# Side-chain changes in a minibinder against a Bacteroidota protein

The target was an endonuclease/exonuclease/phosphatase domain-containing protein from Bacteroidota.

Target sequence: MKKLFYFLAVIVLLASCNSKPIDLNVMSFNIRYDNPDDSLNNWQYRKDVAAKTIKSQNADIVGTQEVLVNQLNDLKSRLPEYNAIGVGREDGIEKGEYSAILYKKDRFKEIKSGYFWLSETPEVAGSKGWDGACERIATWAILEDISSKKQLFFINTHLDHVGKIARQEGVTLLLSRANALANGLPIIMTGDFNATPESDVIKHVTDVNSPEHLIHSKDIAVEKSGTDWTFHGFGKVPMERREFIDYVFVSKGIKVAKHSVLPEKLDDIFISDHSVVVAQIEIK

Starting binder sequence: RREEEREAKRALQRLAERLHRLYRRAYYFRYFGITEEDIRAFEEFEESLERFRKHYRRYLANEENRRRFFRMVENFERLQRYMREQLEEEE

The two are predicted to dock like this:
């Protein structure tokens, strides 16, 4: 009885002492996997500007997609101030694309992390979900801001581009797992959802009638900049076919000062075939 | 017999690599449309699957080999359905 009461009192005191808000720059960044067919836009020509983009935006946490193990190593070598979390989607080790999370190691303590497949068997490495064409993985972390002691739940993924059911069921699984794992913590969800804001998939994520819903950070941002699309195919996609498919979602209570879709190029080099999305958020 | 098994494994691996390339091509159907080359690539792959099935019947008598091959067939049929859906949306 007394020890349980003391434990509850300690929790309350810690929450009170760390009530000051924290500001974060959060990024969703599909880096485009290393593909020789990209020719003058392949990874060898983009890796420096990819790392420079993360650094110049002063990104605190980055959800990345389409990251092969060599690309992850190239980023880690250029960004020594970041830790990386993730595994390859094909085998749960290093084969295939990562949905890796990068975070500033001098700002955050990693309390817990993990990953699961967007499938009927989420704990089975390399499992494909429903009608999906590819293995799809979600990577998550509970991170503690060292200065304030505030904790947050961050999850990053890349939904299937072929399977309509896979995208819908994948979002259901993501929301269920994120809410359970976060257990009341603020939630940030990043990713390439291969779905537009008007789609049933995104309407499901943002359905205010669901207790598990999240908010598209662009919708509540005080300041907005950039285009209304995020996929441009290294500038080759016709303007009328470009779509907004890359997101930063936040849970209720998170404020968004700015939402930015970054320019396609840095130093006259395409950063990726997707635009980088940045949200400046405040967690209370 | 061991030679035929090695041949079949190499052929199946080449089919798997081609299927991965078809998945990557399919990503662009929404953005660039579907070309005659895309349609031909899918048709050629379907023919290659049938040739494999006919040529390597002994290899496919083994249950594990058969399951692997028909999972590939199923995955390809999924992509064919996706391409058909995208062609209908283009119209």
């Amino acid at each position: 009885m007394k020890k349980l009461f003391y434990f509850l009192a300690v929790i309350v005191l810690l929450a009170s002492c760390n009530s000051k808000p924290i500001d974060l720059n959060v990024m969703s960044f599909n880096i485009r996997y290393d593909n020789p067919d990209d020719s003058l836009n392949n990874w060898q020509y983009r890796k420096d500007v990819a790392a420079k983009t993360i650094k110049s935006q002063n990104a605190d946490i980055v959800g990345t997609q389409e990251v092969l193990v060599n690309q992850l190593n190239d980023l880690k070598s250029r960004l020594p101030e970041y830790n990386a979390i993730g595994v390859g989607r094909e085998d749960g080790i290093e084969k295939g694309e990562y949905s890796a999370i990068l975070y500033k190691k001098d700002r955050f303590k990693e309390i817990k992390s993990g990953y699961f497949w967007l499938s009927e068997t989420p704990e089975v490495a390399g499992s494909k979900g429903w009608d999906g064409a590819c293995e799809r993985i979600a990577t998550w972390a509970i991170l503690e801001d060292i200065s304030s002691k505030k904790q947050l739940f961050f999850i990053n993924t890349h939904l299937d581009h072929v399977g309509k059911i896979a995208r819908q069921e994948g979002v259901t699984l993501l929301l269920s797992r994120a809410n359970a794992l976060a257990n009341g913590l603020p939630i940030i969800m990043t990713g390439d959802f291969n779905a537009t804001p008007e789609s049933d998939v995104i309407k499901h994520v943002t359905d205010v009638n669901s207790p598990e819903h999240l908010i598209h950070s662009k919708d509540i941002a005080v300041e907005k900049s950039g285009t209304d699309w995020t996929f441009h195919g290294f500038g080759k996609v016709p303007m009328e076919r470009r779509e907004f498919i890359d997101y930063v979602f936040v849970s209720k209570g998170i404020k968004v000062a700015k939402h930015s879709v970054l320019p396609e190029k840095l130093d006259d080099i395409f950063i990726s075939d997707h635009s980088v999305v940045v949200a400046q958020i405040e967690i209370k | 017999r061991r030679e035929e098994e090695r041949e079949a494994k190499r052929a199946l691996q080449r089919l798997a690599e081609r299927l991965h390339r078809l998945y990557r091509r399919a990503y662009y159907f929404r953005y660039f449309g579907i070309t005659e080359e895309d349609i031909r690539a899918f048709e050629e792959f379907e023919e290659s699957l049938e040739r494999f099935r006919k040529h390597y019947r002994r290899y496919l008598a083994n249950e594990e080999n058969r399951r692997r091959f028909f999972r590939m067939v199923e995955n390809f049929e999924r992509l064919q359905r996706y391409m058909r859906e995208q062609l209908e949306e283009e119209e």

All structures and binding effects described here were predicted by computation, and none was measured.

## Design 1: M72K

Binder M72, on helix 4, had no consistent contact with the target. Changing it to lysine left the ranking essentially unchanged, and the starting binder remained the current lead. K72 found no stable partner either, which probably explained the tie, although binder Y23 gained contacts with target C134, R136 and H161.

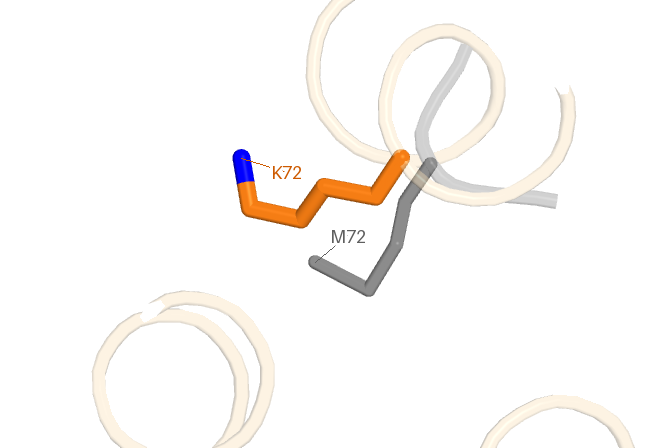
M72K, with the old side chain gray and the new one orange; target residues, blue in close-ups, lay too far away to be drawn. In every panel, a dashed line is a polar contact in that particular model; a bond that most other predictions lack is treated as absent in the text.

## Design 2: N75G

Glycine replaced binder N75, a helix 4 residue that only grazed target K128. The design ranked about level with the current lead and was not kept. G75 made no lasting contact, and binder R30 lost its hydrogen bond to the target N194 backbone. In this background, the asparagine apparently contributed little.

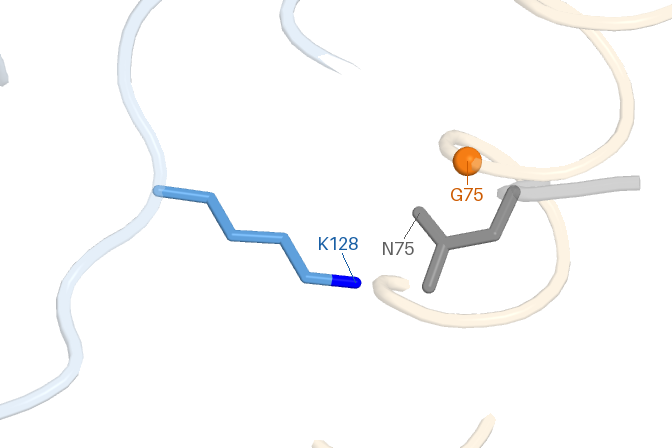
N75G beside target K128.

## Design 3: R30L/E90D

On helix 1, binder R30 formed a salt bridge with target E243, hydrogen-bonded to the N194 backbone and lay near the positive R167, while its own backbone bonded to target R241. Binder E90, on helix 4, only brushed R241. The paired change ranked worse and was dropped. No reliable binding arrangement emerged. Losing the arginine's polar contacts was a plausible cause, but neither change was tested alone.

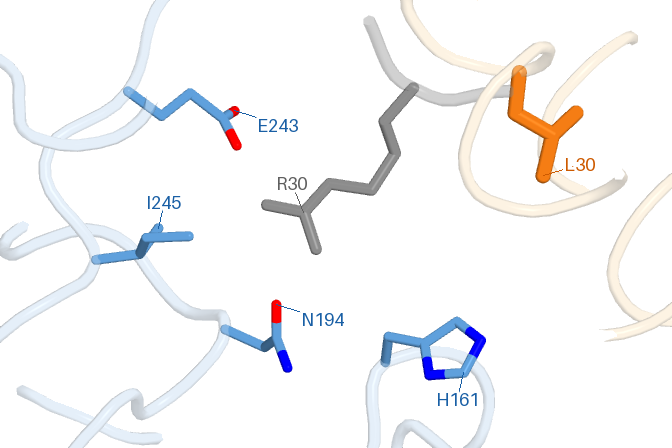
R30L laid onto the earlier design's pose, with target H161, N194, E243 and I245.

## Design 4: F32E

Binder F32, on helix 1, rested against target K236, V237 and P238. Glutamate here was predicted to diminish binding and was not adopted. The binder could no longer be placed with confidence. A carboxylate, which is costly to remove from water, probably suited the nonpolar valine and proline surface poorly.

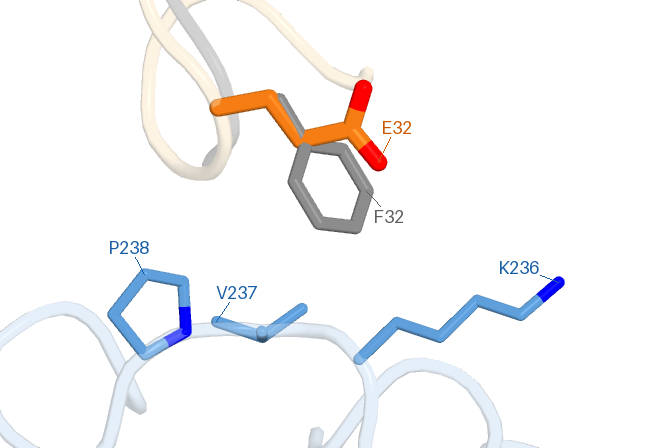
F32E with target K236, V237 and P238.

## Design 5: R24H

Binder R24, on helix 1, lay against target Y33. With histidine, the design ranked higher and became the current lead. H24 retained that contact, packed against target E66 and hydrogen-bonded to E97, while binder H20 also engaged Y33 and E97. The compact polar ring seemed to fit well enough to offset hydrogen bonds lost from binder Y28 and R30 to target R32 and N194, respectively.

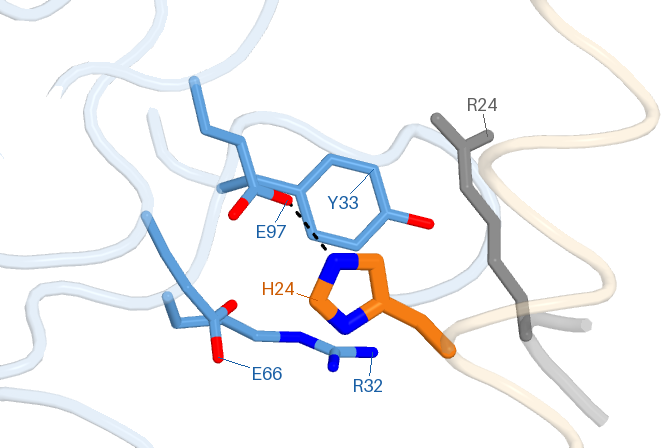
R24H among target R32, Y33, E66 and E97.

## Design 6: H20V/H24Y

Both helix 1 histidines touched target Y33 and hydrogen-bonded to E97, and H24 also contacted target E66. Replacing them together was expected to hurt, so the current lead stood. Y24 preserved the Y33 and E97 interactions but not the E66 contact, V20 had no regular partner, and binder Y23 lost bonds to target R136 and D160. Valine's lack of a polar group, tyrosine's bulk, or both may have been responsible.

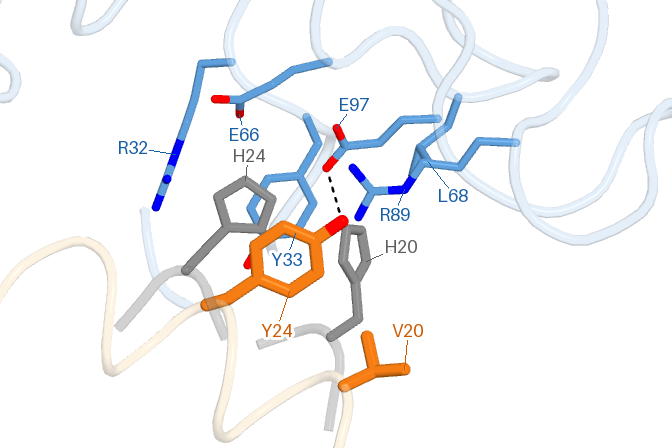
H20V/H24Y with target R32, Y33, E66, L68, R89 and E97.

## Design 7: E74R

Binder E74, on helix 4, formed a salt bridge with target K128. Reversing its charge was expected to reduce affinity, and glutamate was retained. R74 made no persistent target contact. The likely cost was the lost ion pair, which a new bridge between binder E89 and target K164 apparently did not repay.

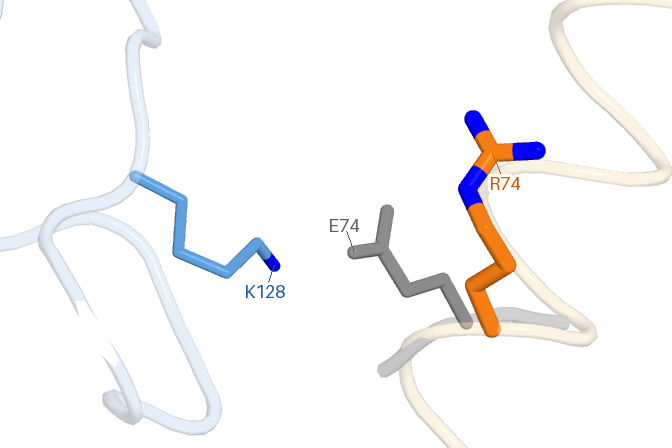
E74R near target K128.

## Design 8: Y23T/Y31D

Binder Y23 nestled among target A133, C134, R136, H161 and V162, hydrogen-bonding to R136, D160 and H161. Farther along helix 1, Y31 contacted target F231, V237 and E243, with hydrogen bonds to E243 and R241. The design ranked far lower and was discarded. Its placement on the target was uncertain. Removing two large rings probably sacrificed both packing and polar contacts, though their separate shares were unknown.

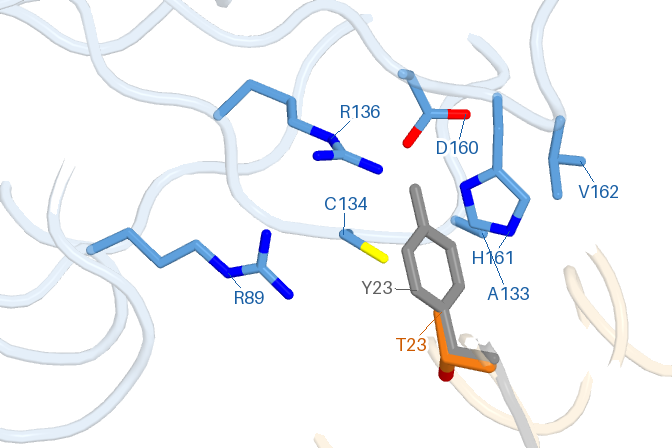
Y23T with target R89, A133, C134, R136, D160, H161 and V162.

## Design 9: L79Q

In the current lead, binder L79 on helix 4 made only light contact with target A133 and V162. Glutamine ranked worse and was not carried forward. Q79 packed against A133, while binder Y23 lost that contact and hydrogen bonds to target D160 and H161. The polar amide may have unsettled the nearby tyrosine.

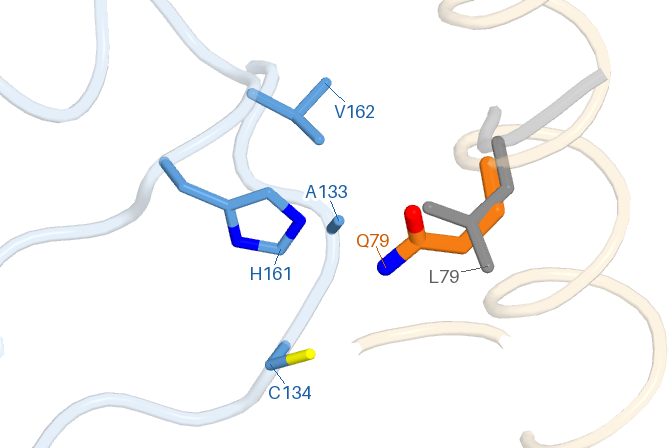
L79Q beside target A133, C134, H161 and V162.

## Design 10: Y27R

Binder Y27, on helix 1, lay against target H161, N194 and F231 and hydrogen-bonded to N194. Arginine was predicted to boost binding greatly, and the change joined R24H in the current lead. R27 kept the H161 and F231 packing and the N194 bond, adding salt bridges to target E66 and D192 and a hydrogen bond to H274. Its long side chain probably substituted for the ring while delivering positive charge to an acidic pocket.

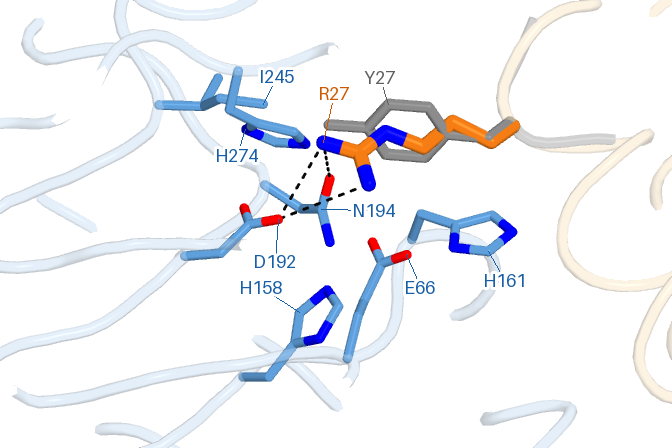
Y27R among target E66, H158, H161, D192, N194, I245 and H274.

## Design 11: H20N/M72K

Binder H20, on helix 1, touched target Y33 and hydrogen-bonded to E97, whereas M72 on helix 4 had no stable partner. The combination ranked better, and both changes entered the current lead. N20 hydrogen-bonded to target R89 and E97, and K72 formed salt bridges with target E90 and E135. An amide can both donate and accept hydrogen bonds, which plausibly suited its oppositely charged partners. M72K alone had been neutral in the starting binder, but lacked these bridges there, so neither change could take sole credit.

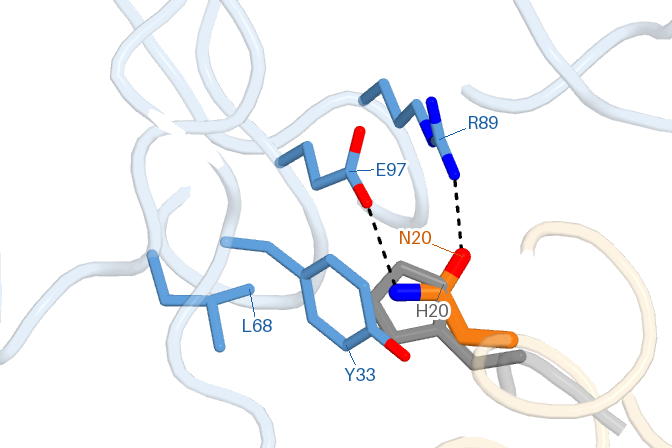
H20N with target Y33, L68, R89 and E97.

## Design 12: A26S

Binder A26, on helix 1, scarcely reached target H161. Serine made no appreciable difference to the ranking and was not kept. Its hydroxyl hydrogen-bonded to H161, perhaps gaining only about as much as it gave up in interactions with water.

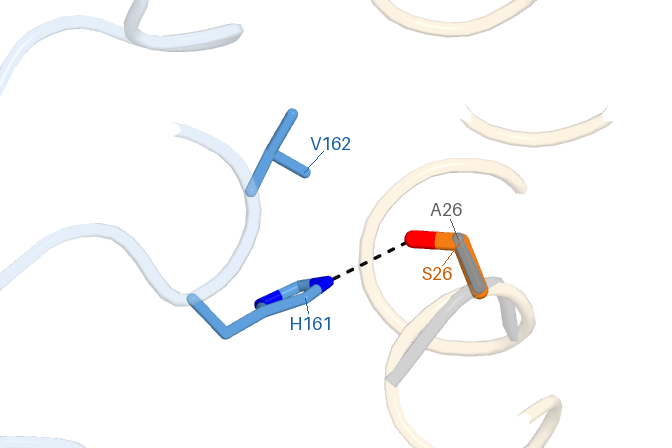
A26S near target H161 and V162.

## Design 13: N75Y

Binder N75, on helix 4, now packed against target K128 and A133 and hydrogen-bonded to E135. Tyrosine ranked lower, leaving the current lead in place. Y75 touched target A133 and C134 but made no bond to E135, which also lost its bridge to binder K72. Because glycine had been tolerated before this network formed, the penalty probably reflected added bulk or disruption of the newer contacts.

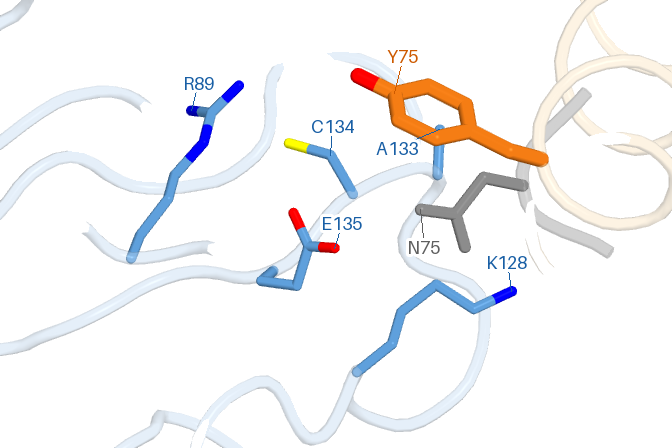
N75Y among target R89, K128, A133, C134 and E135.

## Design 14: Y82F

Binder Y82, on helix 4, rested on target V162. Removing its hydroxyl was expected neither to help nor to hurt, and tyrosine stayed. F82 made the same contact, suggesting that the ring was sufficient.

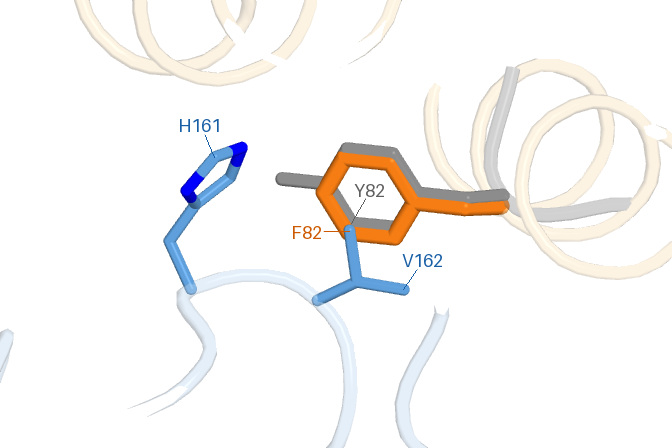
Y82F beside target H161 and V162.

## Design 15: L19K/R78N

Binder L19, on helix 1, had no sustained target contact. R78, on helix 4, lay along target D131, A133 and V162 and hydrogen-bonded to the D131 backbone. Together, the changes were predicted to diminish binding sharply and were rejected. K19 bonded to the target A133 backbone but approached the positive K128. N78 bonded to the target D131 and G132 backbones but no longer reached V162. Binder N20 and R21 also lost contacts. Charge repulsion and reduced packing were both possible causes, and this design did not separate them.

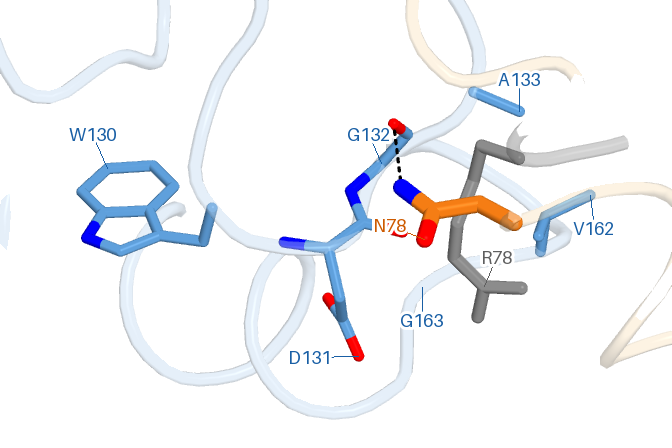
R78N with target W130, D131, G132, A133, V162 and G163.

## Combined changes: H20N/R24H/Y27R/M72K

Design 11 was the best overall, ranking far higher than the starting binder, with a confidently predicted interface.

Final binder sequence: RREEEREAKRALQRLAERLNRLYHRARYFRYFGITEEDIRAFEEFEESLERFRKHYRRYLANEENRRRFFRKVENFERLQRYMREQLEEEE

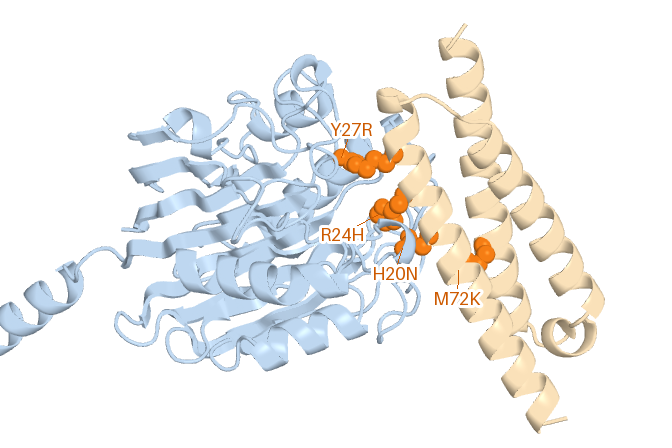
The whole complex, with the target pale blue, the binder pale orange and the H20N/R24H/Y27R/M72K side chains as orange spheres.

The predictions favored a binder whose helix 1 combined polar and aromatic side chains. Arginine at 27 gave the clearest single gain, probably by complementing target E66 and D192, although those salt bridges did not appear in every model. Compact hydrogen-bonding residues at 20 and 24 suited target E97. Around them, binder Y23 lay between target A133 and H161, Y31 and F32 covered target V237, and R30 paired with target E243.

On helix 4, the predictions favored an acidic residue at 74 near target K128, with binder K72 and N75 engaging target E135. Binder R78 and either aromatic ring tried at 82 packed against target V162. The predictions disfavored glutamate at 32, arginine at 74, tyrosine at 75 and glutamine at 79, as well as paired changes that removed helix 1 tyrosines or polar contacts, or that shortened R78 while placing a positive charge near target K128.